Q: The target is the molybdopterin synthase sulfur carrier subunit from Thermodesulfobacteriota: MGLLFMALKVFLSSTLRKYYPGYESSAGIDFHLEEGTSVAALLRNLKIPQKWVKIVMVDGVNAAFDHPLEGNERVAFFPPVGGG

The starting binder is a nanobody: QVQLVESGGGLVQPGGSLRLSCAASGIIFEISSVGWYRQAPGKQRELVARSTNEVRTEYADSVKGRFTISRDNDKSTVYLQMNSLKPEDTAVYYCNIQGYDPASRRVEESWGQGTQVTVSS

Computed backbone of the complex, before any changes:
């Protein structure tokens, strides 16, 4: 039996899409990372400055930048927008 | 602006099957956590099944092996296949979605109006 590594999918909103040329919103970005890798580390791997990310969603809920990832989540990043 | 439309409930004999559907609009479905809850008379609403993403699901112990949650991101629809139904499964079943609402710019939780499932003994 072979090992299956579940892919993490990353979705980028609005202006964050410029950090990934060729981004397709219907598919997102398939990404493989070691279990325990933080959201912050994921952003570094994607070369997205953390200061440009206001909201992090992991599987439908807000998450902190130090949140450890298992490697099979749906992660979405949203940029800062006007005050709220 | 988020709308959830449930269907598929009804009256069924013990041992029977039903398939519930919940079509969502006004939300980015593919990144949302979606699920089914139920509430029987005199009881608190309880989780039945949740699909946090395409490959991660959880079930209440009472339904494991009998119920299967699935999702179709292309149709923005979540399903609950309910097999081997028992009288204790009688309840109003509610669709639930947690995700980002672009209009409010916040993570929101939304509920359907519910669909009745009755398993007559």
């Amino acid at each position: 039996m072979g090992l299956l590594f579940m892919a993490l999918k990353v979705f980028l909103s609005s202006t964050l899409r410029k950090y990934y040329p060729g981004y397709e919103s219907s598919a997102g970005i398939d990404f493989h990372l070691e279990e325990g890798t933080s959201v912050a580390a994921l952003l570094r791997n994607l070369k997205i400055p953390q200061k440009w990310v206001k909201i992090v969603m992991v599987d439908g809920v807000n998450a902190a930048f130090d949140h450890p990832l298992e490697g099979n989540e749906r992660v979405a990043f949203f940029p800062p927008v006007g005050g709220g | 602006q988020v709308q959830l439309v449930e269907s598929g409930g009804g009256l069924v004999q013990p041992g029977g099957s039903l398939r519930l559907s919940c079509a969502a609009s006004g939300i980015i479905f593919e990144i949302s956590s979606v699920g089914w809850y139920r509430q029987a008379p005199g009881k608190q609403r309880e989780l039945v099944a949740r699909s946090t993403n395409e490959v991660r699901t959880e079930y209440a112990d009472s339904v494991k092996g009998r119920f299967t949650i699935s999702r179709d991101n292309d149709k923005s629809t979540v399903y609950l296949q309910m097999n081997s139904l028992k009288p204790e499964d009688t309840a109003v079943y509610y669709c639930n979605i947690q995700g980002y609402d672009p209009a409010s710019r916040r993570v929101e939780e939304s509920w359907g109006q519910g669909t009745q499932v009755t398993v007559s003994s």

Where is the site?

A: It spans target strand residues K9, V10, F11, I55, M57, R74, V75, A76 and F78, and loop residues M6, D59 to N62, E70, N72, E73 and V81. Numbering is sequential along each chain, with no antibody scheme. All structures and outcomes here are computed, and experiments might show otherwise. Each trial mutates the best binder so far, called the reference.

Q: The first trial is Q98->R in CDR3. The start has no reliable pose, so Q98 has no known partners. Tell me if this compromises predicted binding.

A: Yes, it does. The variant has no reliable pose either, so contacts cannot explain why.

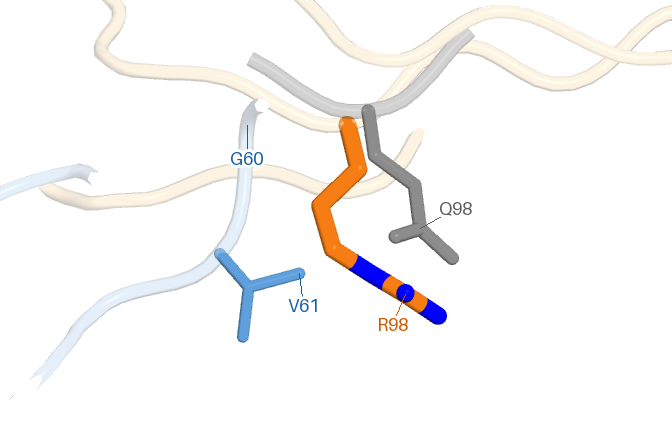
Binder Q98->R with target G60 and V61; close-ups show the old side chain in gray, the new in orange and target residues in blue. Each close-up shows one of several predicted models, with close polar atoms joined by dashes; the discussion ignores those that don't recur across predictions.

Q: R56 in CDR2 likewise has no known partners. How does R56->K stack up against the reference on predicted binding?

A: Far ahead, and it becomes the reference. A credible pose appears, with K56 forming salt bridges to target D59 and E70 and hydrogen bonding to and resting against N72. Arginine is also positive, so lysine's compact tip probably fits this acidic patch better.

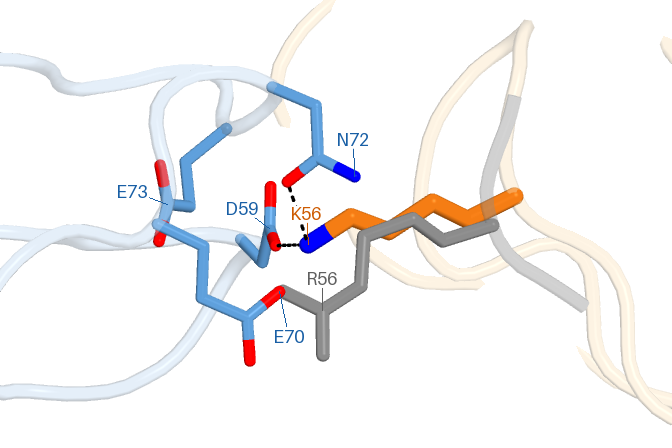
Binder R56->K with target D59, E70, N72 and E73.

Q: I31 in CDR1 lies against target F11 and M57. Does I31->K strengthen or weaken the modelled complex?

A: It weakens it greatly, and no dependable pose remains. Burying a charge against these nonpolar residues is probably costly.

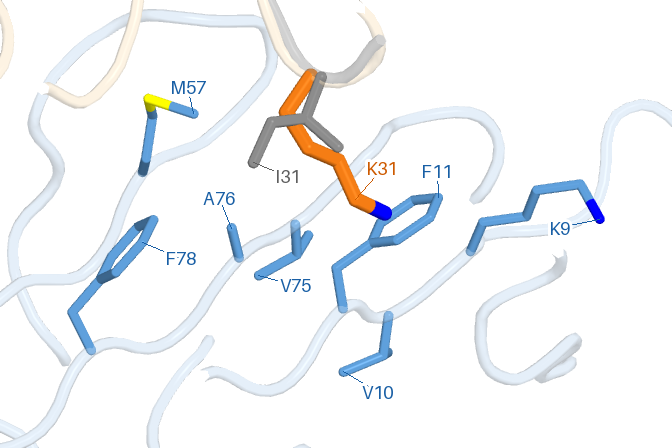
Binder I31->K, laid onto the earlier pose, with target residues including F11 and M57.

Q: T52 in CDR2 rests on target D59. Any predicted binding penalty from T52->K?

A: None; it's a bonus, and the mutation is kept. K52 only grazes D59, while binder K56 gains a salt bridge to target E73. Extra positive charge near the acidic patch may help, though no direct K52 contact accounts for the gain.

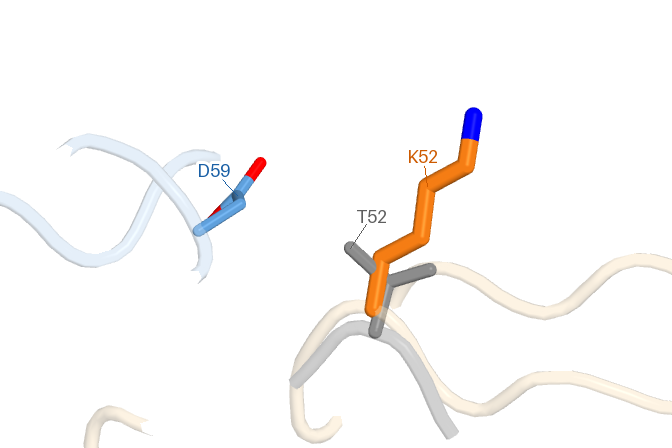
Binder T52->K with target D59.

Q: G99 in CDR3 makes a backbone-to-backbone hydrogen bond with target G60. Can G99->D be regarded as beneficial for predicted engagement?

A: No, it is severely detrimental. D99 merely brushes M57 and G60, without that bond. Binder I31 picks up target A76, but binder Y100 loses M57 and V107 loses V61. A side chain here probably disturbs the loop's close approach.

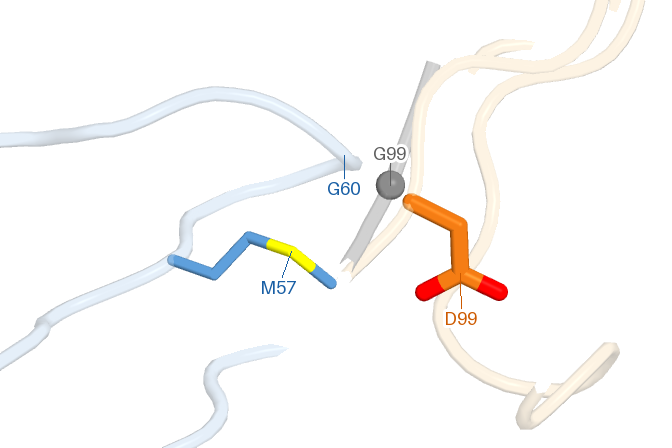
Binder G99->D with target M57 and G60.

Q: K52 only grazes target D59. In which direction does K52->N push predicted binding?

A: Sharply downward, leaving no trustworthy pose. Losing the charge cannot be the whole story, since neutral threonine supported a pose. Asparagine may suit the loop's shape poorly, but the contacts don't settle it.

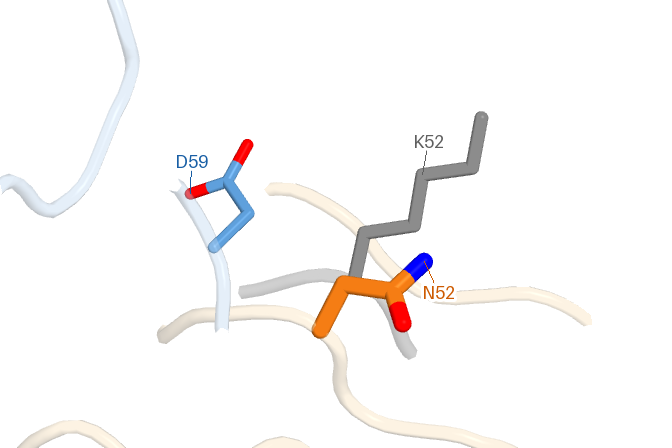
Binder K52->N with target D59.

Q: N53 in CDR2 hydrogen bonds to target D59 and the N72 backbone, and leans on R74. Tell me if N53->Y compromises predicted binding.

A: Yes, badly, and the pose becomes uncertain. A large ring probably cannot reproduce the small amide's hydrogen bonds.

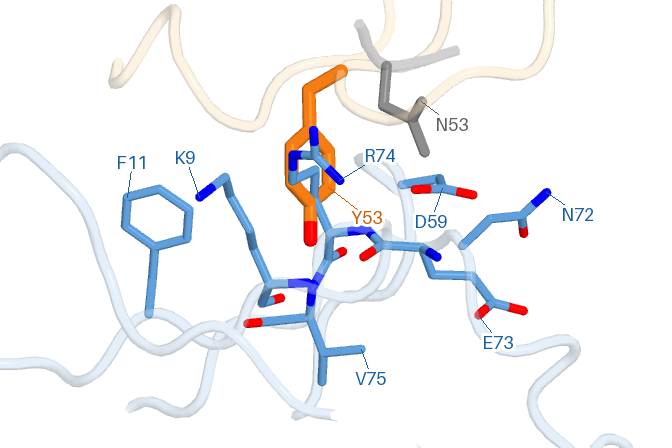
Binder N53->Y, laid onto the earlier pose, with target residues including D59, N72 and R74.

Q: R105 in CDR3 touches target V81. How does R105->Q compare with the reference on predicted binding?

A: Roughly level, so R105 stays. Glutamine touches V81 too, suggesting that the charge is dispensable. The salt bridge from binder K56 to target E73 disappears at no evident cost.

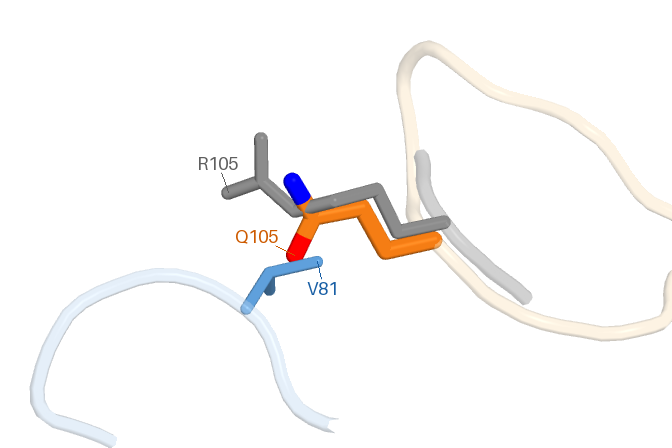
Binder R105->Q with target V81.

Q: Y100 in CDR3 sits against target I55, M57 and F78. Does Y100->K strengthen or weaken the modelled complex?

A: It weakens it greatly. K100 keeps M57 and F78 but loses I55. Binder I31 gains contact with A76 and F78 and a backbone bond to G60, yet this doesn't compensate. A broad ring likely covers this hydrophobic patch better than a thin, charged chain.

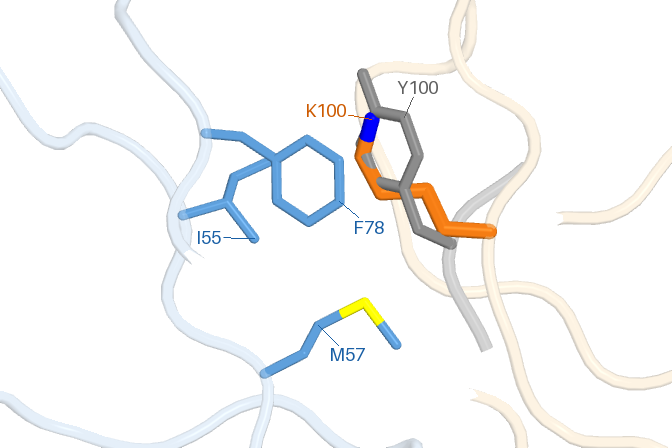
Binder Y100->K with target I55, M57 and F78.

Q: V55 in CDR2 has only glancing contact with target N72 and R74. Any predicted penalty from V55->M?

A: None, and no bonus either, so valine stays. Methionine settles against target M6 and N72, while binder K56 loses its bridge to E73. The added packing may be too peripheral to matter.

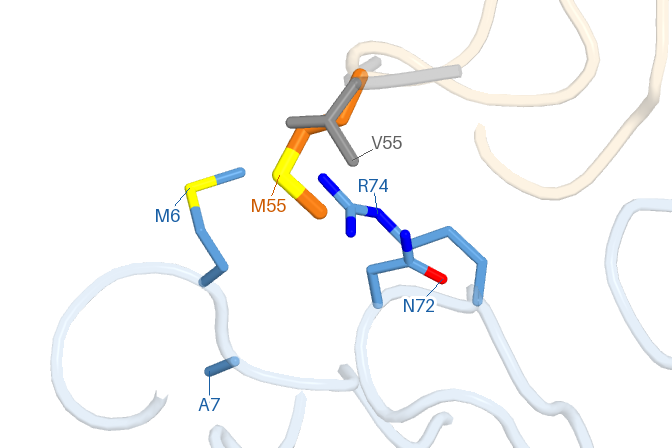
Binder V55->M with target M6, A7, N72 and R74.

Q: Back to I31, against target F11 and M57. Can I31->F be regarded as beneficial for predicted engagement?

A: Yes, and it joins the reference. F31 leaves M57, nestles against K9, V10, F11, R74 and V75, and makes a backbone-to-backbone hydrogen bond with G60. Binder I28 gains target F11, and E30 forms a salt bridge with K9. Binder N53 trades packing on R74 for D59, and K56 stops leaning on N72. The ring probably covers more of the strand surface, including the nonpolar stems of K9 and R74.

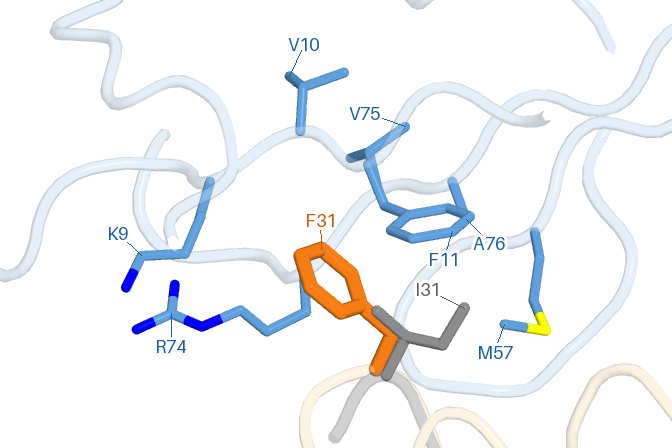
Binder I31->F with target K9, V10, F11, M57, R74, V75 and A76.

Q: G99 now just skims target M57 and G60. In which direction does G99->L push predicted binding?

A: Steeply downward, with no dependable pose. Both a charged and a nonpolar replacement do poorly, suggesting too little room or a backbone shape that needs glycine.

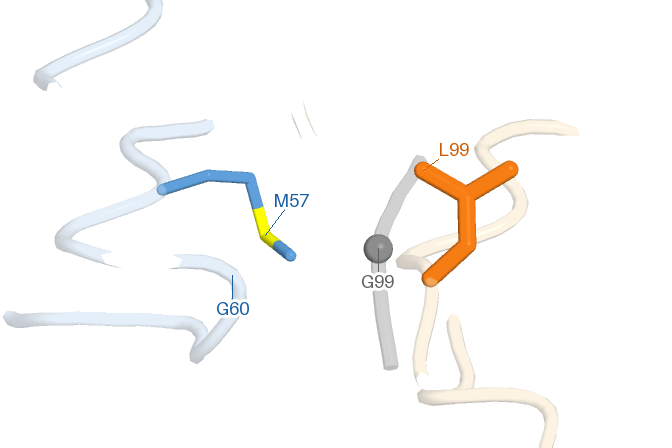
Binder G99->L with target M57 and G60.

Q: N53 now rests on target D59 and still hydrogen bonds to it and the N72 backbone. Tell me if N53->S compromises predicted binding.

A: Yes, severely, and no convincing pose is left. Serine is polar but probably too short to reach both partners, so avoiding bulk is not enough.

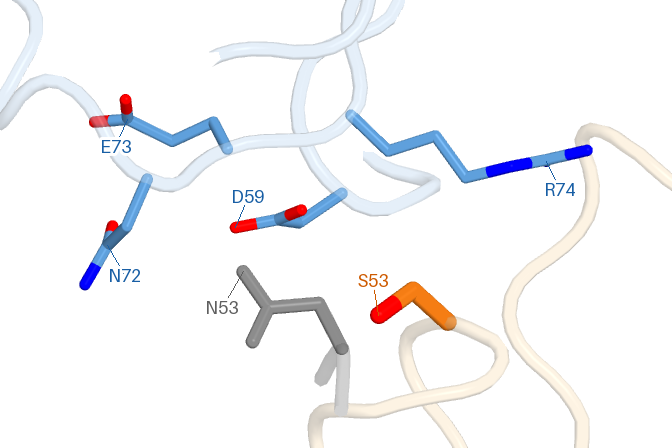
Binder N53->S with target D59, N72, E73 and R74.

Q: R105 still touches target V81. How does R105->Y stack up against the reference on predicted binding?

A: About even, and it is not kept. Tyrosine also meets V81. Three quite different side chains serve equally, so this contact seems undemanding.

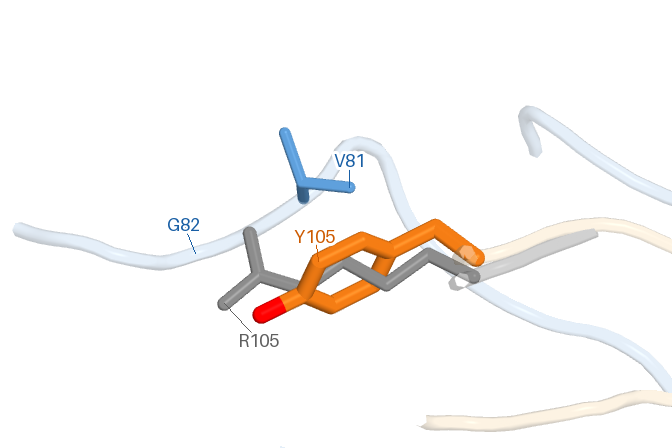
Binder R105->Y with target V81 and G82.

Q: S32 in CDR1 lightly brushes target G60. Does S32->P strengthen or weaken the modelled complex?

A: It weakens it greatly, and the pose is no longer reliable. Proline restricts the backbone and removes its amide hydrogen, which may distort the loop beside binder F31.

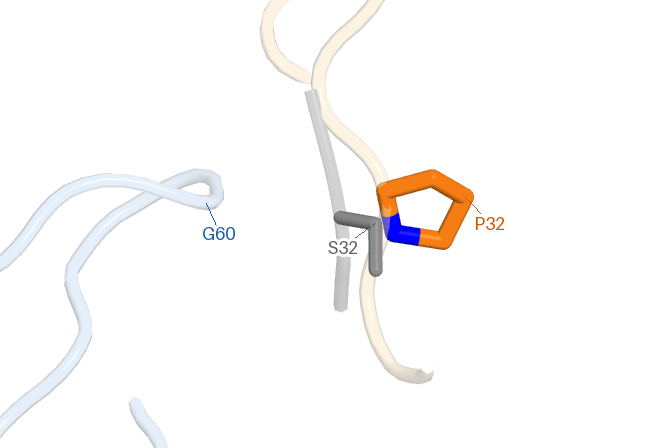
Binder S32->P with target G60.

Q: Q98 in the current reference grazes target G60 and V61. Any predicted penalty from Q98->N?

A: None, but no gain, so glutamine stays. N98 hydrogen bonds to the G60 backbone. That bond may only repay the cost of displacing water.

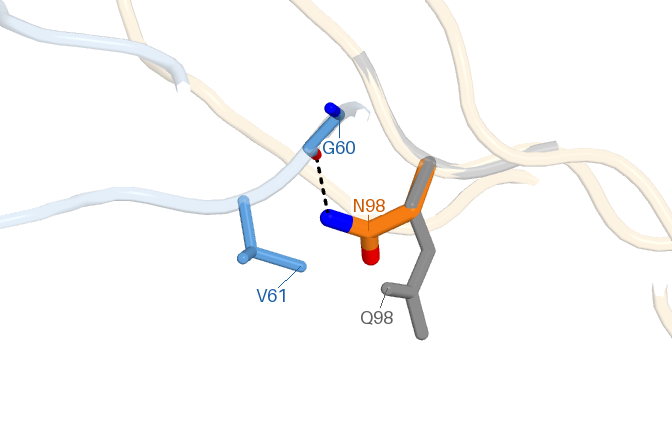
Binder Q98->N with target G60 and V61.

Q: S33 in CDR1 makes faint contact with target D59 and G60. Can S33->P be regarded as beneficial for predicted engagement?

A: No, it is highly detrimental, leaving no credible pose. As at position 32, backbone distortion seems likelier than the loss of such slight contacts.

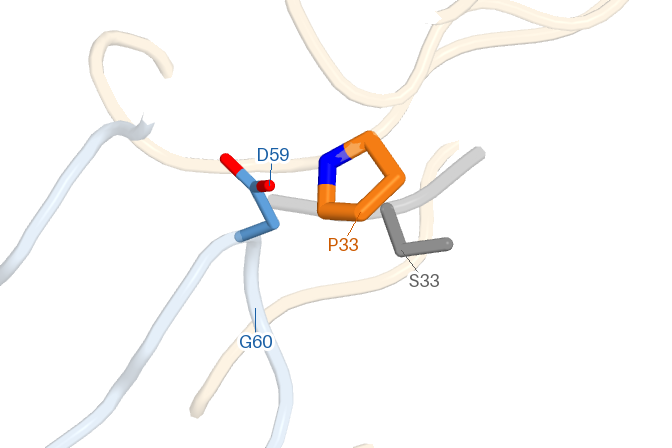
Binder S33->P with target D59 and G60.

Q: N53 still links target D59 and the N72 backbone. In which direction does N53->H push predicted binding?

A: Far downward, again without a reliable pose. Histidine can donate hydrogen bonds, but its ring presumably places them differently. Together with tyrosine and serine, this points to a need for asparagine's particular reach and geometry.

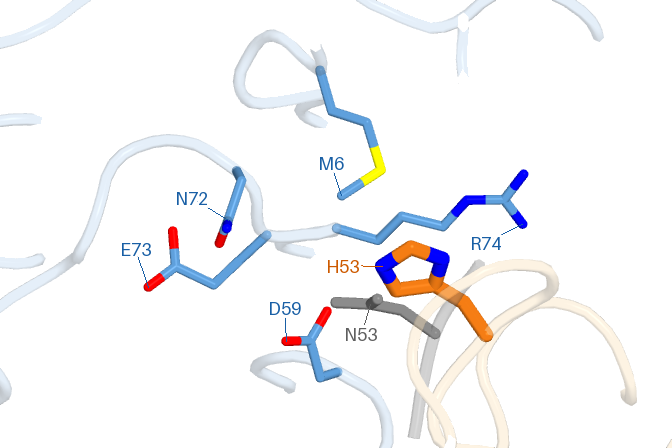
Binder N53->H with target M6, D59, N72, E73 and R74.

Q: Which design is best overall?

A: The one carrying R56->K, T52->K and I31->F, which has a confidently modelled interface and is predicted to bind far better than the start: QVQLVESGGGLVQPGGSLRLSCAASGIIFEFSSVGWYRQAPGKQRELVARSKNEVKTEYADSVKGRFTISRDNDKSTVYLQMNSLKPEDTAVYYCNIQGYDPASRRVEESWGQGTQVTVSS

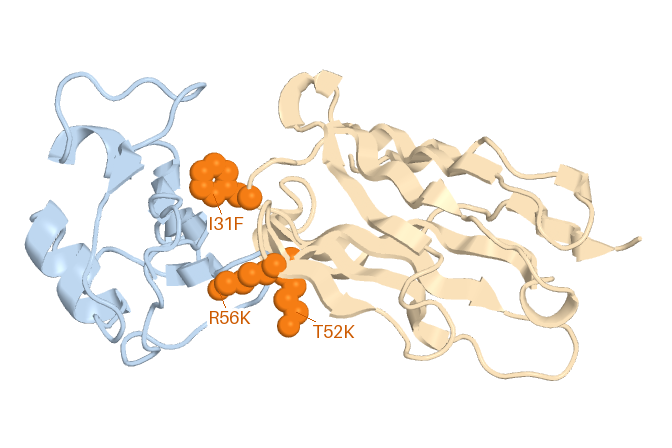
The final complex, with the target pale blue, the binder pale orange and side chains that differ from the start as orange spheres.

Q: What does this target want from a binder?

A: The predictions favor aromatic side chains on its hydrophobic surfaces: binder F31 on the strands around target F11 and V75, and Y100 on I55, M57 and F78. Binder I28 adds packing on F11 and F78, and V107 on M57, V61 and N62.

On the polar side, they favor lysine at binder 56 facing target D59, E70 and E73, lysine at 52 nearby, and asparagine at 53 linking D59 to the N72 backbone. Binder E30 pairs with target K9 and R74, and E54 with R74, though neither is varied in these trials.

They disfavor lysine at binder 31 or 100, proline at 32 or 33, asparagine at 52, and replacing N53 or G99. Positions 55 and 105 tolerate the changes tried, and 98 accepts asparagine, although arginine there does worse in the starting design.